# Design review: a minibinder for an Anaerofustis Fur family regulator

The target is a Fur family transcriptional regulator from Anaerofustis.

Target sequence: MENTRNTIQKKIIFNTLKSMKEHPSAQEVYEKVHEKHSTISRATVFRVLNNLASLGHLNRLRMPDMPDLYDYKTTGHYHIKCRECNDIKNVEVEFLNDIDKEVENDSGYKILNHNLVFEGICPTCQKDMDKK

Starting binder sequence: EREFLRRAKEVWERGDEEGYDRFFDETYEFFEEQGGPLARRAAIALERAFEAAEERKPYESFYEALEEYLDEVDDLLREAAQ

The predicted pose of the binder on its target:
Amino acid sequence: MENTRNTIQKKIIFNTLKSMKEHPSAQEVYEKVHEKHSTISRATVFRVLNNLASLGHLNRLRMPDMPDLYDYKTTGHYHIKCRECNDIKNVEVEFLNDIDKEVENDSGYKILNHNLVFEGICPTCQKDMDKK
Amino acid sequence: EREFLRRAKEVWERGDEEGYDRFFDETYEFFEEQGGPLARRAAIALERAFEAAEERKPYESFYEALEEYLDEVDDLLREAAQ
């Protein structure tokens, strides 16, 4: 009984994450799930997200002073954070597929994954600073 | 807050899995409602404690892990109060 309910809950949570275009925190996923499925608890959402990430079905972004963020796409995207307002967006630049090979050639390691997070100032915050 | 930690320990000692989930839900929501940098750090620490506890062995290890992380949260709150 618990296993069947957990399977349904996992699907609901995962599909909810896929429908969200930004990389939400577990809290944000919970809020979206709760709108349609009020019986799924916060602990369940956090547990399912943690488990899926540990199994490699999700990418977990762990940053200082921020809640963990989740991305259903496990590869192929970089992120940028605004230092002024802390907004985080996907970066629309070509993924550096060749960098993994370069690192393998240099180090001899088999590279499984890499990630880049840029830090900057978003256009809105730039305009606010220029008006000063 | 110390009151939240005391309640957590009471739930631990009873071995109540649903009470544990409810405690996590209520405590996390409390920190989220407070807002501000200290409440945010406390919520992050609680999330990390929850994750570590879920990765551990059956209930006994679970219990010990949760106590350790809740003590860290309490330390953070005391530093903030100074």
């Amino acid at each position: 009984m618990e296993n069947t309910r957990n399977t349904i809950q996992k699907k609901i949570i995962f599909n909810t994450l896929k429908s969200m275009k930004e990389h939400p925190s577990a809290q944000e996923v919970y809020e979206k799930v709760h709108e349609k499925h009020s019986t799924i608890s916060r602990a369940t959402v956090f547990r399912v997200l943690n488990n899926l990430a540990s199994l490699g079905h999700l990418n977990r972004l762990r940053m200082p002073d921020m809640p963990d963020l989740y991305d259903y796409k496990t590869t192929g995207h970089y992120h940028i954070k605004c230092r002024e307002c802390n907004d985080i967006k996907n970066v629309e630049v070509e993924f550096l597929n060749d960098i993994d090979k370069e690192v393998e050639n240099d180090s001899g390691y088999k590279i499984l994954n890499h990630n880049l997070v840029f830090e900057g100032i978003c256009p809105t915050c730039q305009k606010d600073m220029d008006k000063k | 807050e110390r009151e939240f930690l005391r309640r957590a320990k009471e739930v631990w000692e009873r071995g109540d899995e649903e009470g544990y989930d409810r405690f996590f839900d209520e405590t996390y929501e409390f920190f989220e409602e407070q807002g501000g940098p200290l409440a945010r750090r406390a919520a992050i620490a609680l999330e990390r404690a929850f994750e570590a506890a879920e990765e551990r062995k059956p209930y006994e290890s679970f219990y010990e892990a949760l106590e350790e992380y809740l003590d860290e949260v309490d330390d953070l709150l005391r530093e903030a109060a100074q």

Every structure and every verdict on binding here comes from a computed prediction of the interface, not from measurement.

## Helices 2 and 3 opposite target Arg42, Arg47 and Asn50

The first variant combines E29D, E51N and E54Q, and predicted binding is essentially unchanged from the start. The mutations shorten an acidic side chain on binder helix 2 and replace two acids on helix 3 with neutral amides. Neither this variant nor the starting binder can be placed reliably on the target, so there are no contacts to compare. The starting sequence remains the working design.

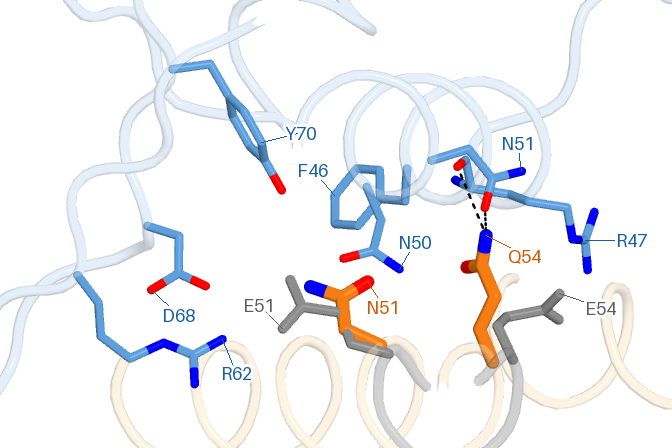
E51N and E54Q are shown with old side chains in gray, new ones in orange and target residues, including Phe46, Arg47 and Asn50, in blue. Here and below, any dashes link polar atoms that lie close in one sampled model; some don't hold up in repeat predictions, and the text doesn't count them.

Combining E29D and E51N with L76V is also predicted to be neutral. This variant does settle into a defined position, with binder Asp29 forming a salt bridge to target Arg42 and binder Asn51 resting against target Asn50. Val76, on binder helix 4, makes no lasting contact. These plausible interactions bring no clear advantage, and the mutations are not kept.

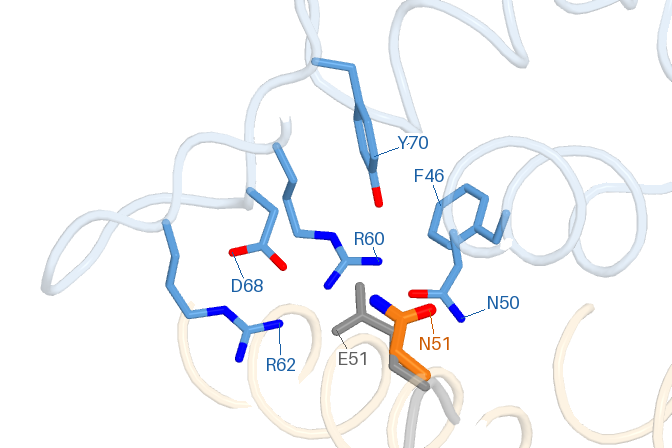
E51N is shown with target residues including Phe46, Asn50, Arg60 and Asp68.

A variant carrying A42G, E51N and E54Q, all on helix 3, outperforms the start in silico and becomes the working design. Where the start has no dependable binding mode, binder Asn51 now lies against target Asn50 and makes a backbone hydrogen bond with it, while binder Gln54 leans on target Arg47. Amides can plausibly suit these polar neighbors without adding negative charge to an already acidic binder.

Binder Gly42 has no stable contact with the target. It is tempting to credit it, since the other two mutations also appear in the first variant, but that variant carries E29D as well. The gain therefore belongs to the three together.

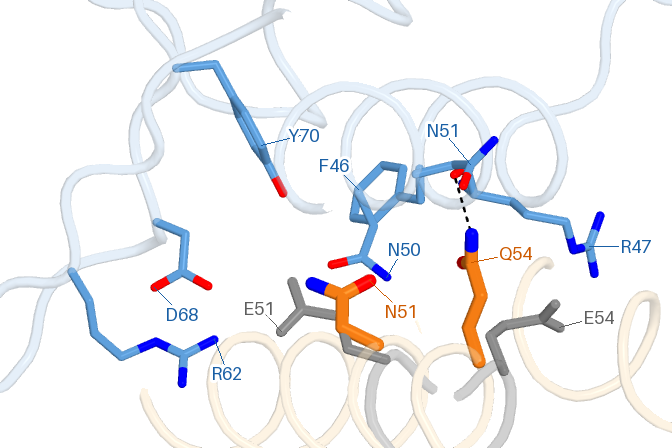
E51N and E54Q appear with target residues including Arg47, Asn50 and Asp68.

## The binder's N-terminus, helix 4 and the end of helix 2

R2S is predicted to boost binding and is carried forward. Neither arginine nor serine in this N-terminal loop engages the target. The only new feature is that binder Glu32 comes close to target Glu31, a pairing of like charges that would not be expected to help. The contacts do not explain the gain.

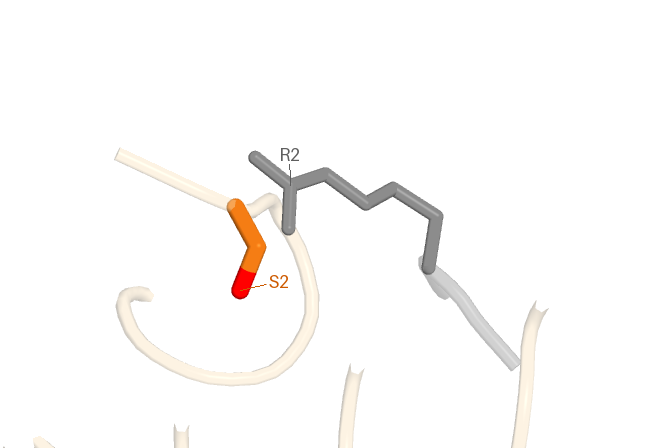
R2S is shown with the earlier binder laid onto the variant's pose and no target residue near enough to draw.

D71E is computed to be favorable and also joins the working design. It lengthens an acidic side chain on helix 4 by one methylene, with no consistent target contact before or after. Glutamate generally suits a helix better than aspartate, so a steadier binder fold is a possible reason.

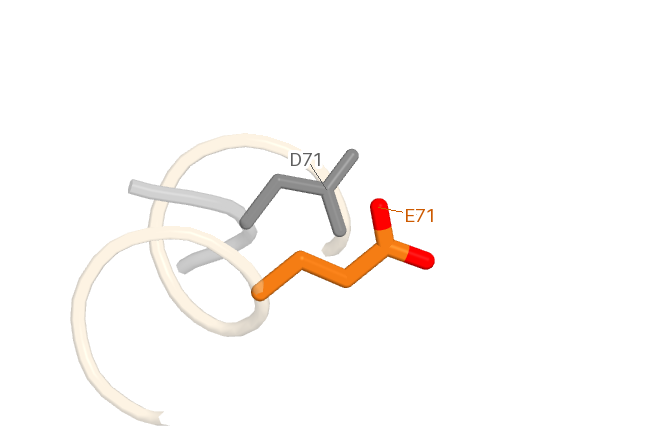
D71E is shown with no target residue close enough to include.

With E33R, predicted binding is about the same, and the working design keeps Glu33. The charge reversal falls on a helix 2 position where neither side chain holds a target contact. Elsewhere, binder Glu55 gains a salt bridge to target Arg60, which shows that an extra modelled ion pair need not make a better design.

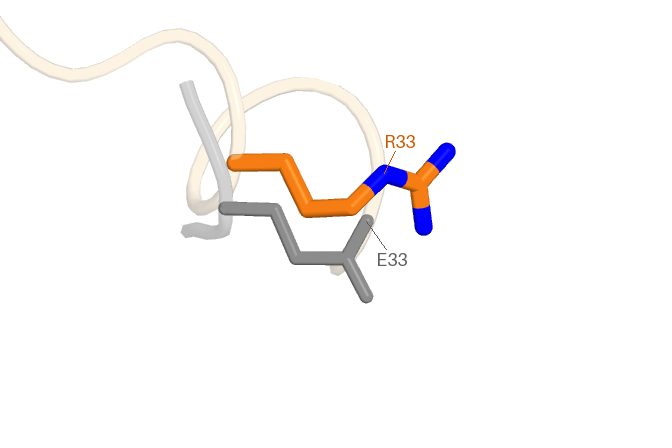
The close-up shows E33R, with no target residue within drawing range.

## The faces opposite target Phe46 and the Met66 loop

Y28N is predicted to diminish binding and is not retained. Tyr28, on binder helix 2, spreads across target Gln27, Arg42 and Phe46, whereas the smaller asparagine reaches only Arg42. Binder Glu32 picks up a salt bridge to that arginine, but this does not make up the difference. The likely cost is the broad ring, which can cover both an aromatic neighbor and the aliphatic stems of polar side chains.

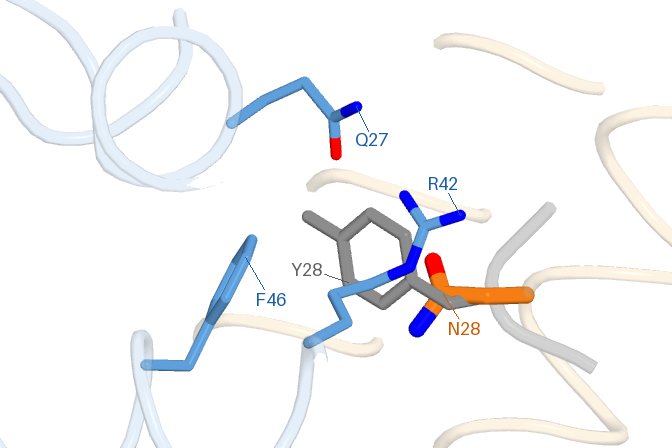
Y28N is shown beside target Gln27, Arg42 and Phe46.

One helical turn earlier, F24M underperforms by a wide margin in silico. Binder Phe24 sits against target Arg42, Ala43 and Phe46, and with methionine in its place the binder no longer has a reliable position on the target. Methionine is hydrophobic too, so this patch appears to need more than a greasy side chain, probably the flat, rigid shape of a ring. The working design keeps Phe24.

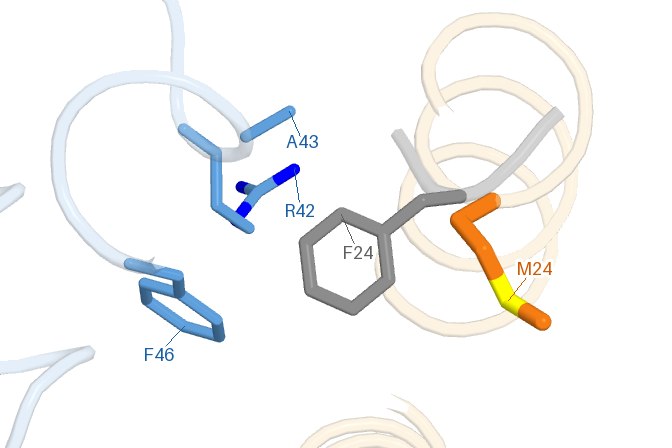
F24M is shown with target Arg42, Ala43 and Phe46.

The combination of E17D, I44T and E47D is predicted to be strongly deleterious and is set aside. In the working design, Glu17 on helix 2 forms a salt bridge with target Arg47. On helix 3, Ile44 nestles against target loop residues Met66 and Pro67, and Glu47 lies along target Phe46, near the like charge of target Asp68.

The variant cannot be placed with confidence, so its contacts are unknown. Shortening two acids could cost reach, and threonine offers a smaller, more polar surface to a nonpolar stretch of loop. None of the three mutations can be singled out.

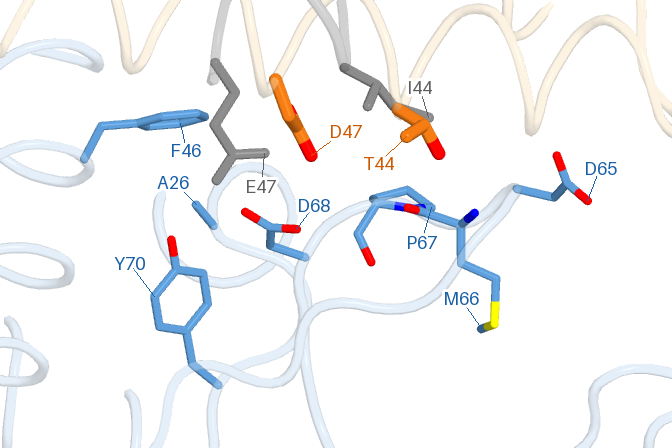
E47D and I44T appear with target residues including Phe46, Met66, Pro67 and Asp68.

## The surroundings of target Arg47

Predicted binding is improved by W12Y, Y20Q and Q34V together, and all three enter the working design. None of the original residues has a persistent target contact. Nor does the new Tyr12 on binder helix 1 or Val34 on helix 2, while Gln20, also on helix 2, only grazes target Arg47.

The clearer changes occur at unmutated binder positions. Glu17 adds packing against target Arg47, Asp25 settles against target Ala43, and Glu55 forms a salt bridge with target Arg60. This suggests a subtle reseating of the binder, although which mutation drives it is unresolved.

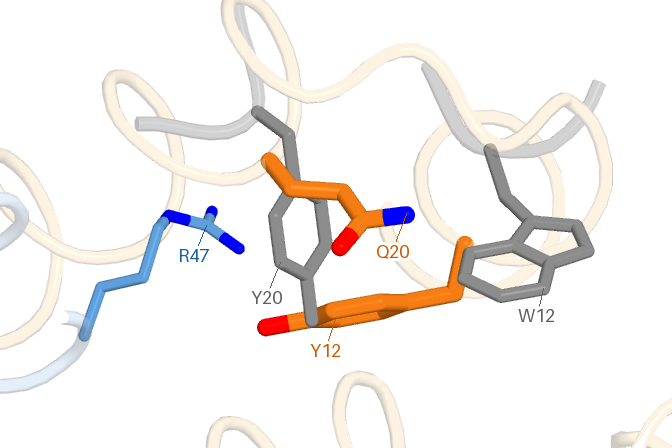
Y20Q and W12Y are shown with target Arg47.

F50E is computed to be highly unfavorable and is dropped. From binder helix 3, Phe50 covers target Ala43, Phe46 and Arg47, sharing the first two with binder Phe24. The glutamate variant has no well-defined binding mode. An acid might look like a natural partner for the arginine, but it probably removes essential packing and puts a charge against the nonpolar alanine and phenylalanine.

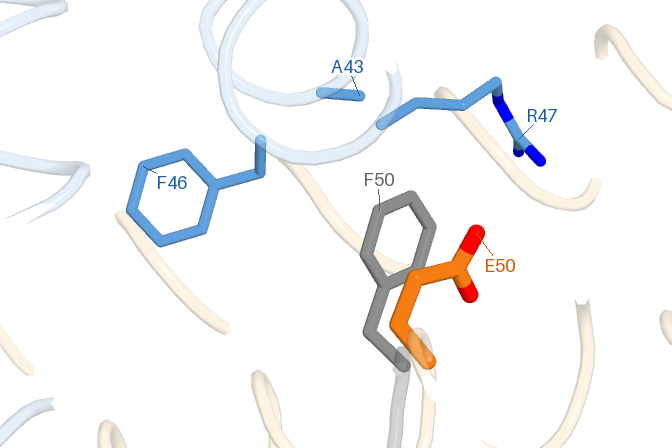
F50E is overlaid on the earlier design's pose, next to target Ala43, Phe46 and Arg47.

## The binder's framework and the target Ala43 patch

A variant with V11A, G36S and F62Q underperforms the working design in silico and is not carried forward. The positions lie on binder helix 1, the loop after helix 2, and helix 4, and none maintains a target contact in either design. Any explanation is thus indirect: the mutations may loosen the binder's own packing or alter the turn between its two contacting helices.

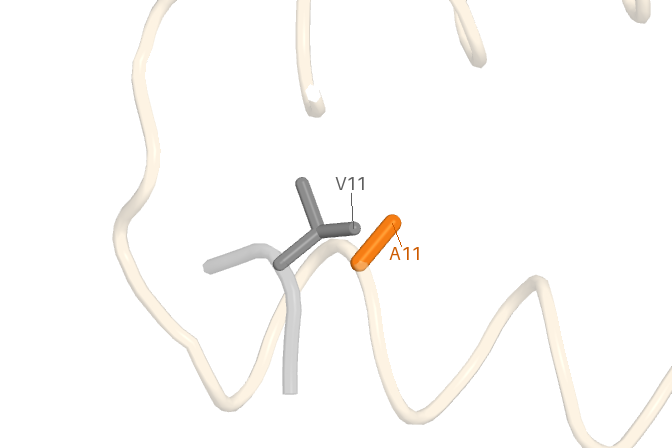
V11A is shown without target residues, as none lies close enough to draw.

L66M leaves predicted binding essentially unchanged, so Leu66 stays. This helix 4 position has no regular contact with the target as either leucine or methionine. The binder seems to tolerate the exchange of two similarly sized hydrophobic side chains here.

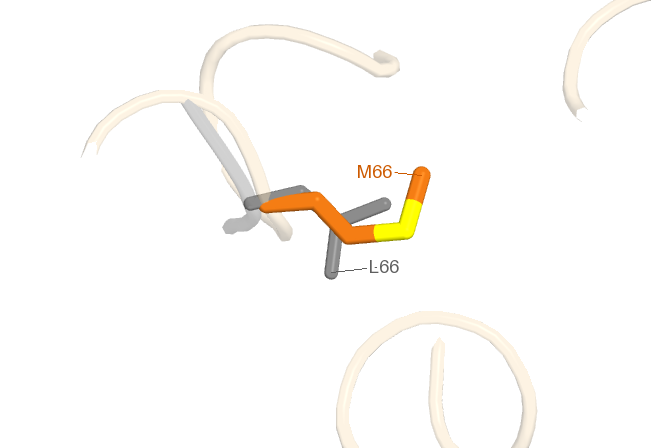
The view centers on L66M, with no target residue near enough to appear.

Back on helix 3, F50I is predicted to diminish binding sharply, and Phe50 is retained. The ring's contacts with target Ala43, Phe46 and Arg47 give way to a complex with no trustworthy arrangement. Because isoleucine is nonpolar, an unwanted charge cannot explain both losses at this position. The two results together suggest a need for the size and flat face of phenylalanine, which a shorter, branched side chain cannot supply.

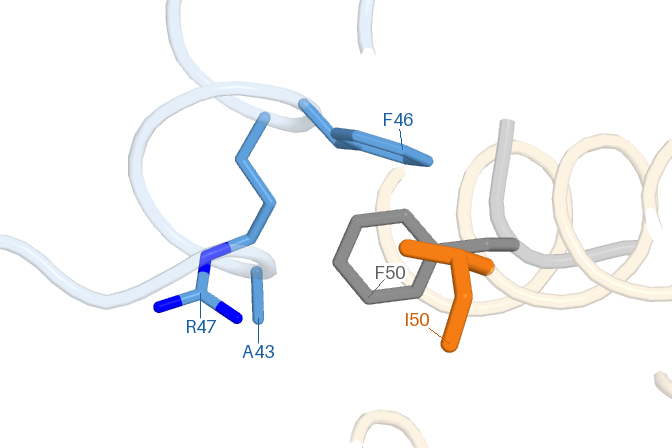
F50I is shown alongside target Ala43, Phe46 and Arg47.

On its own, F62Q is predicted to be neutral and is not adopted. Neither residue at this helix 4 position makes a sustained target contact. The loss seen when it accompanies V11A and G36S therefore probably comes from one or both of those mutations, or from the combination.

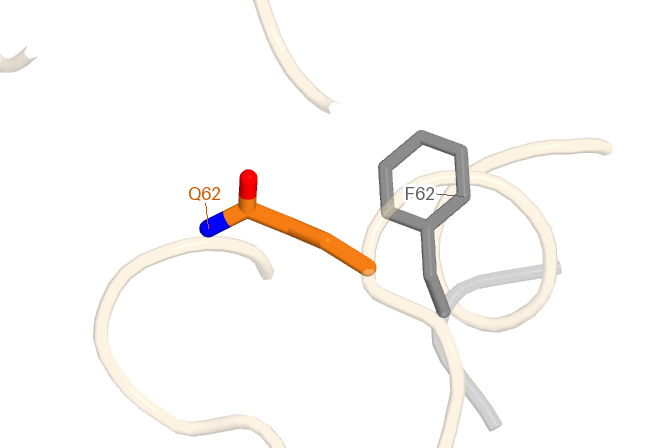
F62Q is shown with no target residue in drawing distance.

## The charged rim at target Arg42, Arg47 and Arg60

E33R, now made in the working design that includes Tyr12, Gln20 and Val34, again has no clear effect on predicted binding. Binder position 33 still has no steady partner on the target, though its neighbor Glu32 gains a salt bridge to target Arg42. In both backgrounds, then, this mutation adds an ion pair elsewhere with no evident benefit. Glu33 stays.

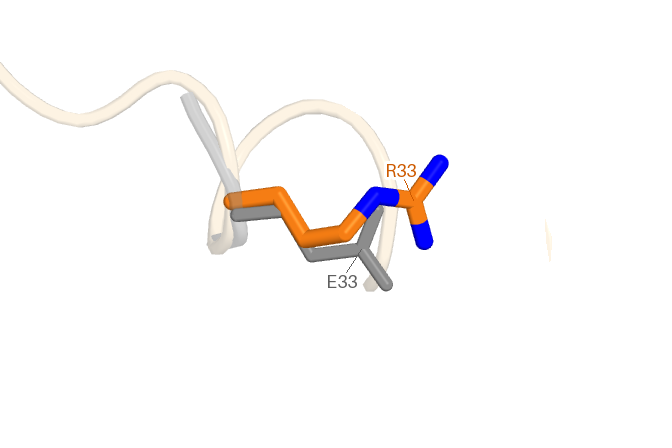
E33R is pictured with no target residue close enough to show.

Predicted binding is reduced when E29K, I44L and N51D are combined, and the working design stands. Binder Glu29 forms a salt bridge with target Arg42, whereas the positively charged lysine only brushes it. Leucine at binder position 44 shifts the packing from target Met66 and Pro67 to Asp65 and Met66. Binder Asp51 trades the asparagine's packing against target Asn50 for a hydrogen bond to it and a salt bridge to target Arg60, but it also approaches the negative charge of target Asp68.

The effects spread to other binder residues. Glu55 loses its bridge to target Arg60, Arg48 comes near that same positive charge, Asp25 loses its packing against target Ala43, and Glu32 pairs with target Arg42. The new salt bridges thus seem merely to replace old ones while like-charge encounters accumulate, although each mutation's share of the loss is unknown.

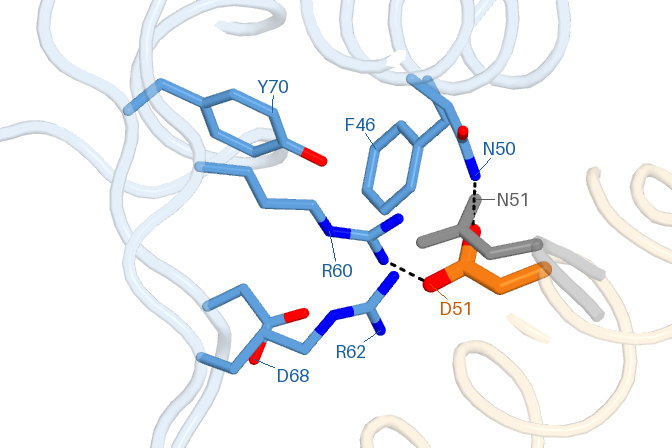
N51D is shown among target residues including Asn50, Arg60, Arg62 and Asp68.

The charge reversal E17R is computed to be roughly neutral, and the working design keeps Glu17. On binder helix 2, the glutamate both lies against target Arg47 and forms a salt bridge with it. Arginine preserves the packing but puts two positive charges side by side. This suggests that the salt bridge contributes little, perhaps because water screens it, and that either long side chain can supply the contact.

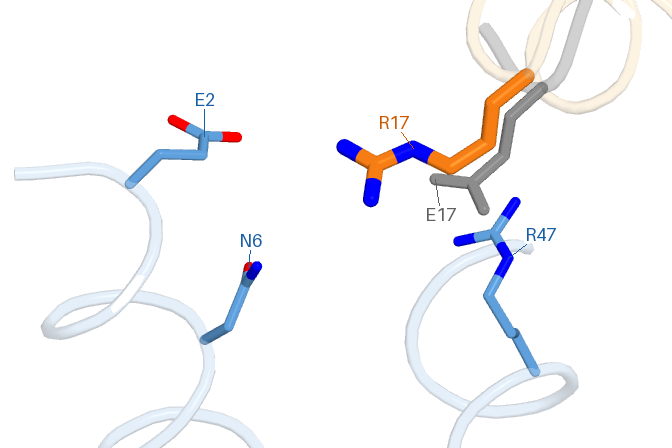
E17R is shown with target Glu2, Asn6 and Arg47.

## The interface as a whole

The best design overall carries R2S, W12Y, Y20Q, Q34V, A42G, E51N, E54Q and D71E. It far outperforms the starting binder in silico, and its interface is predicted with confidence.

Final binder sequence: ESEFLRRAKEVYERGDEEGQDRFFDETYEFFEEVGGPLARRGAIALERAFNAAQERKPYESFYEALEEYLEEVDDLLREAAQ

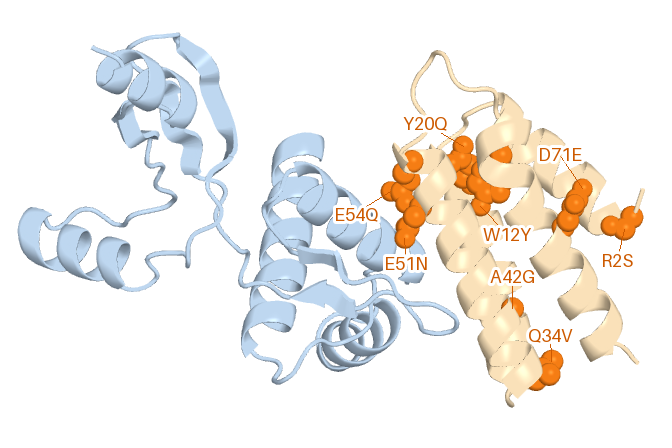
The whole final complex is shown with the target in pale blue, the binder in pale orange and the side chains that differ from the start as orange spheres.

The predictions favor a binder that presents aromatic rings from two helices to the target's Arg42, Ala43, Phe46 and Arg47. Binder Phe24 and Phe50 have the strongest support, since even hydrophobic replacements bring large predicted losses. Tyr28 extends this cluster toward target Gln27 and is preferred over the smaller asparagine. Beside the cluster, binder Ile44 meets target Met66 and Pro67, while binder Arg48 hydrogen bonds to the backbone of target Met63 and Met66 and pairs with Asp68. Neither of these two binder positions is tested alone.

Around the rings, the favored design sets acids opposite the target's arginines: binder Glu17 and Asp21 at Arg47, Glu29 at Arg42, and Glu55 at Arg60. Binder Asp25 hydrogen bonds to the backbone of target Ala43, and the neutral binder amides Asn51 and Gln54 meet target Asn50 and Arg47. Individual ion pairs appear less decisive than the rings, given that position 17 tolerates a reversed charge. Positions outside the interface also deserve attention, as Ser2 and Glu71 each improve predicted binding without a lasting target contact.

The predictions argue against giving up the aromatic side chains at binder positions 24, 28 and 50, and against counting a new salt bridge as a gain in itself. They also suggest caution with substitutions at Ile44 and with added negative charge near target Asp68, although those warnings rest only on variants with several mutations.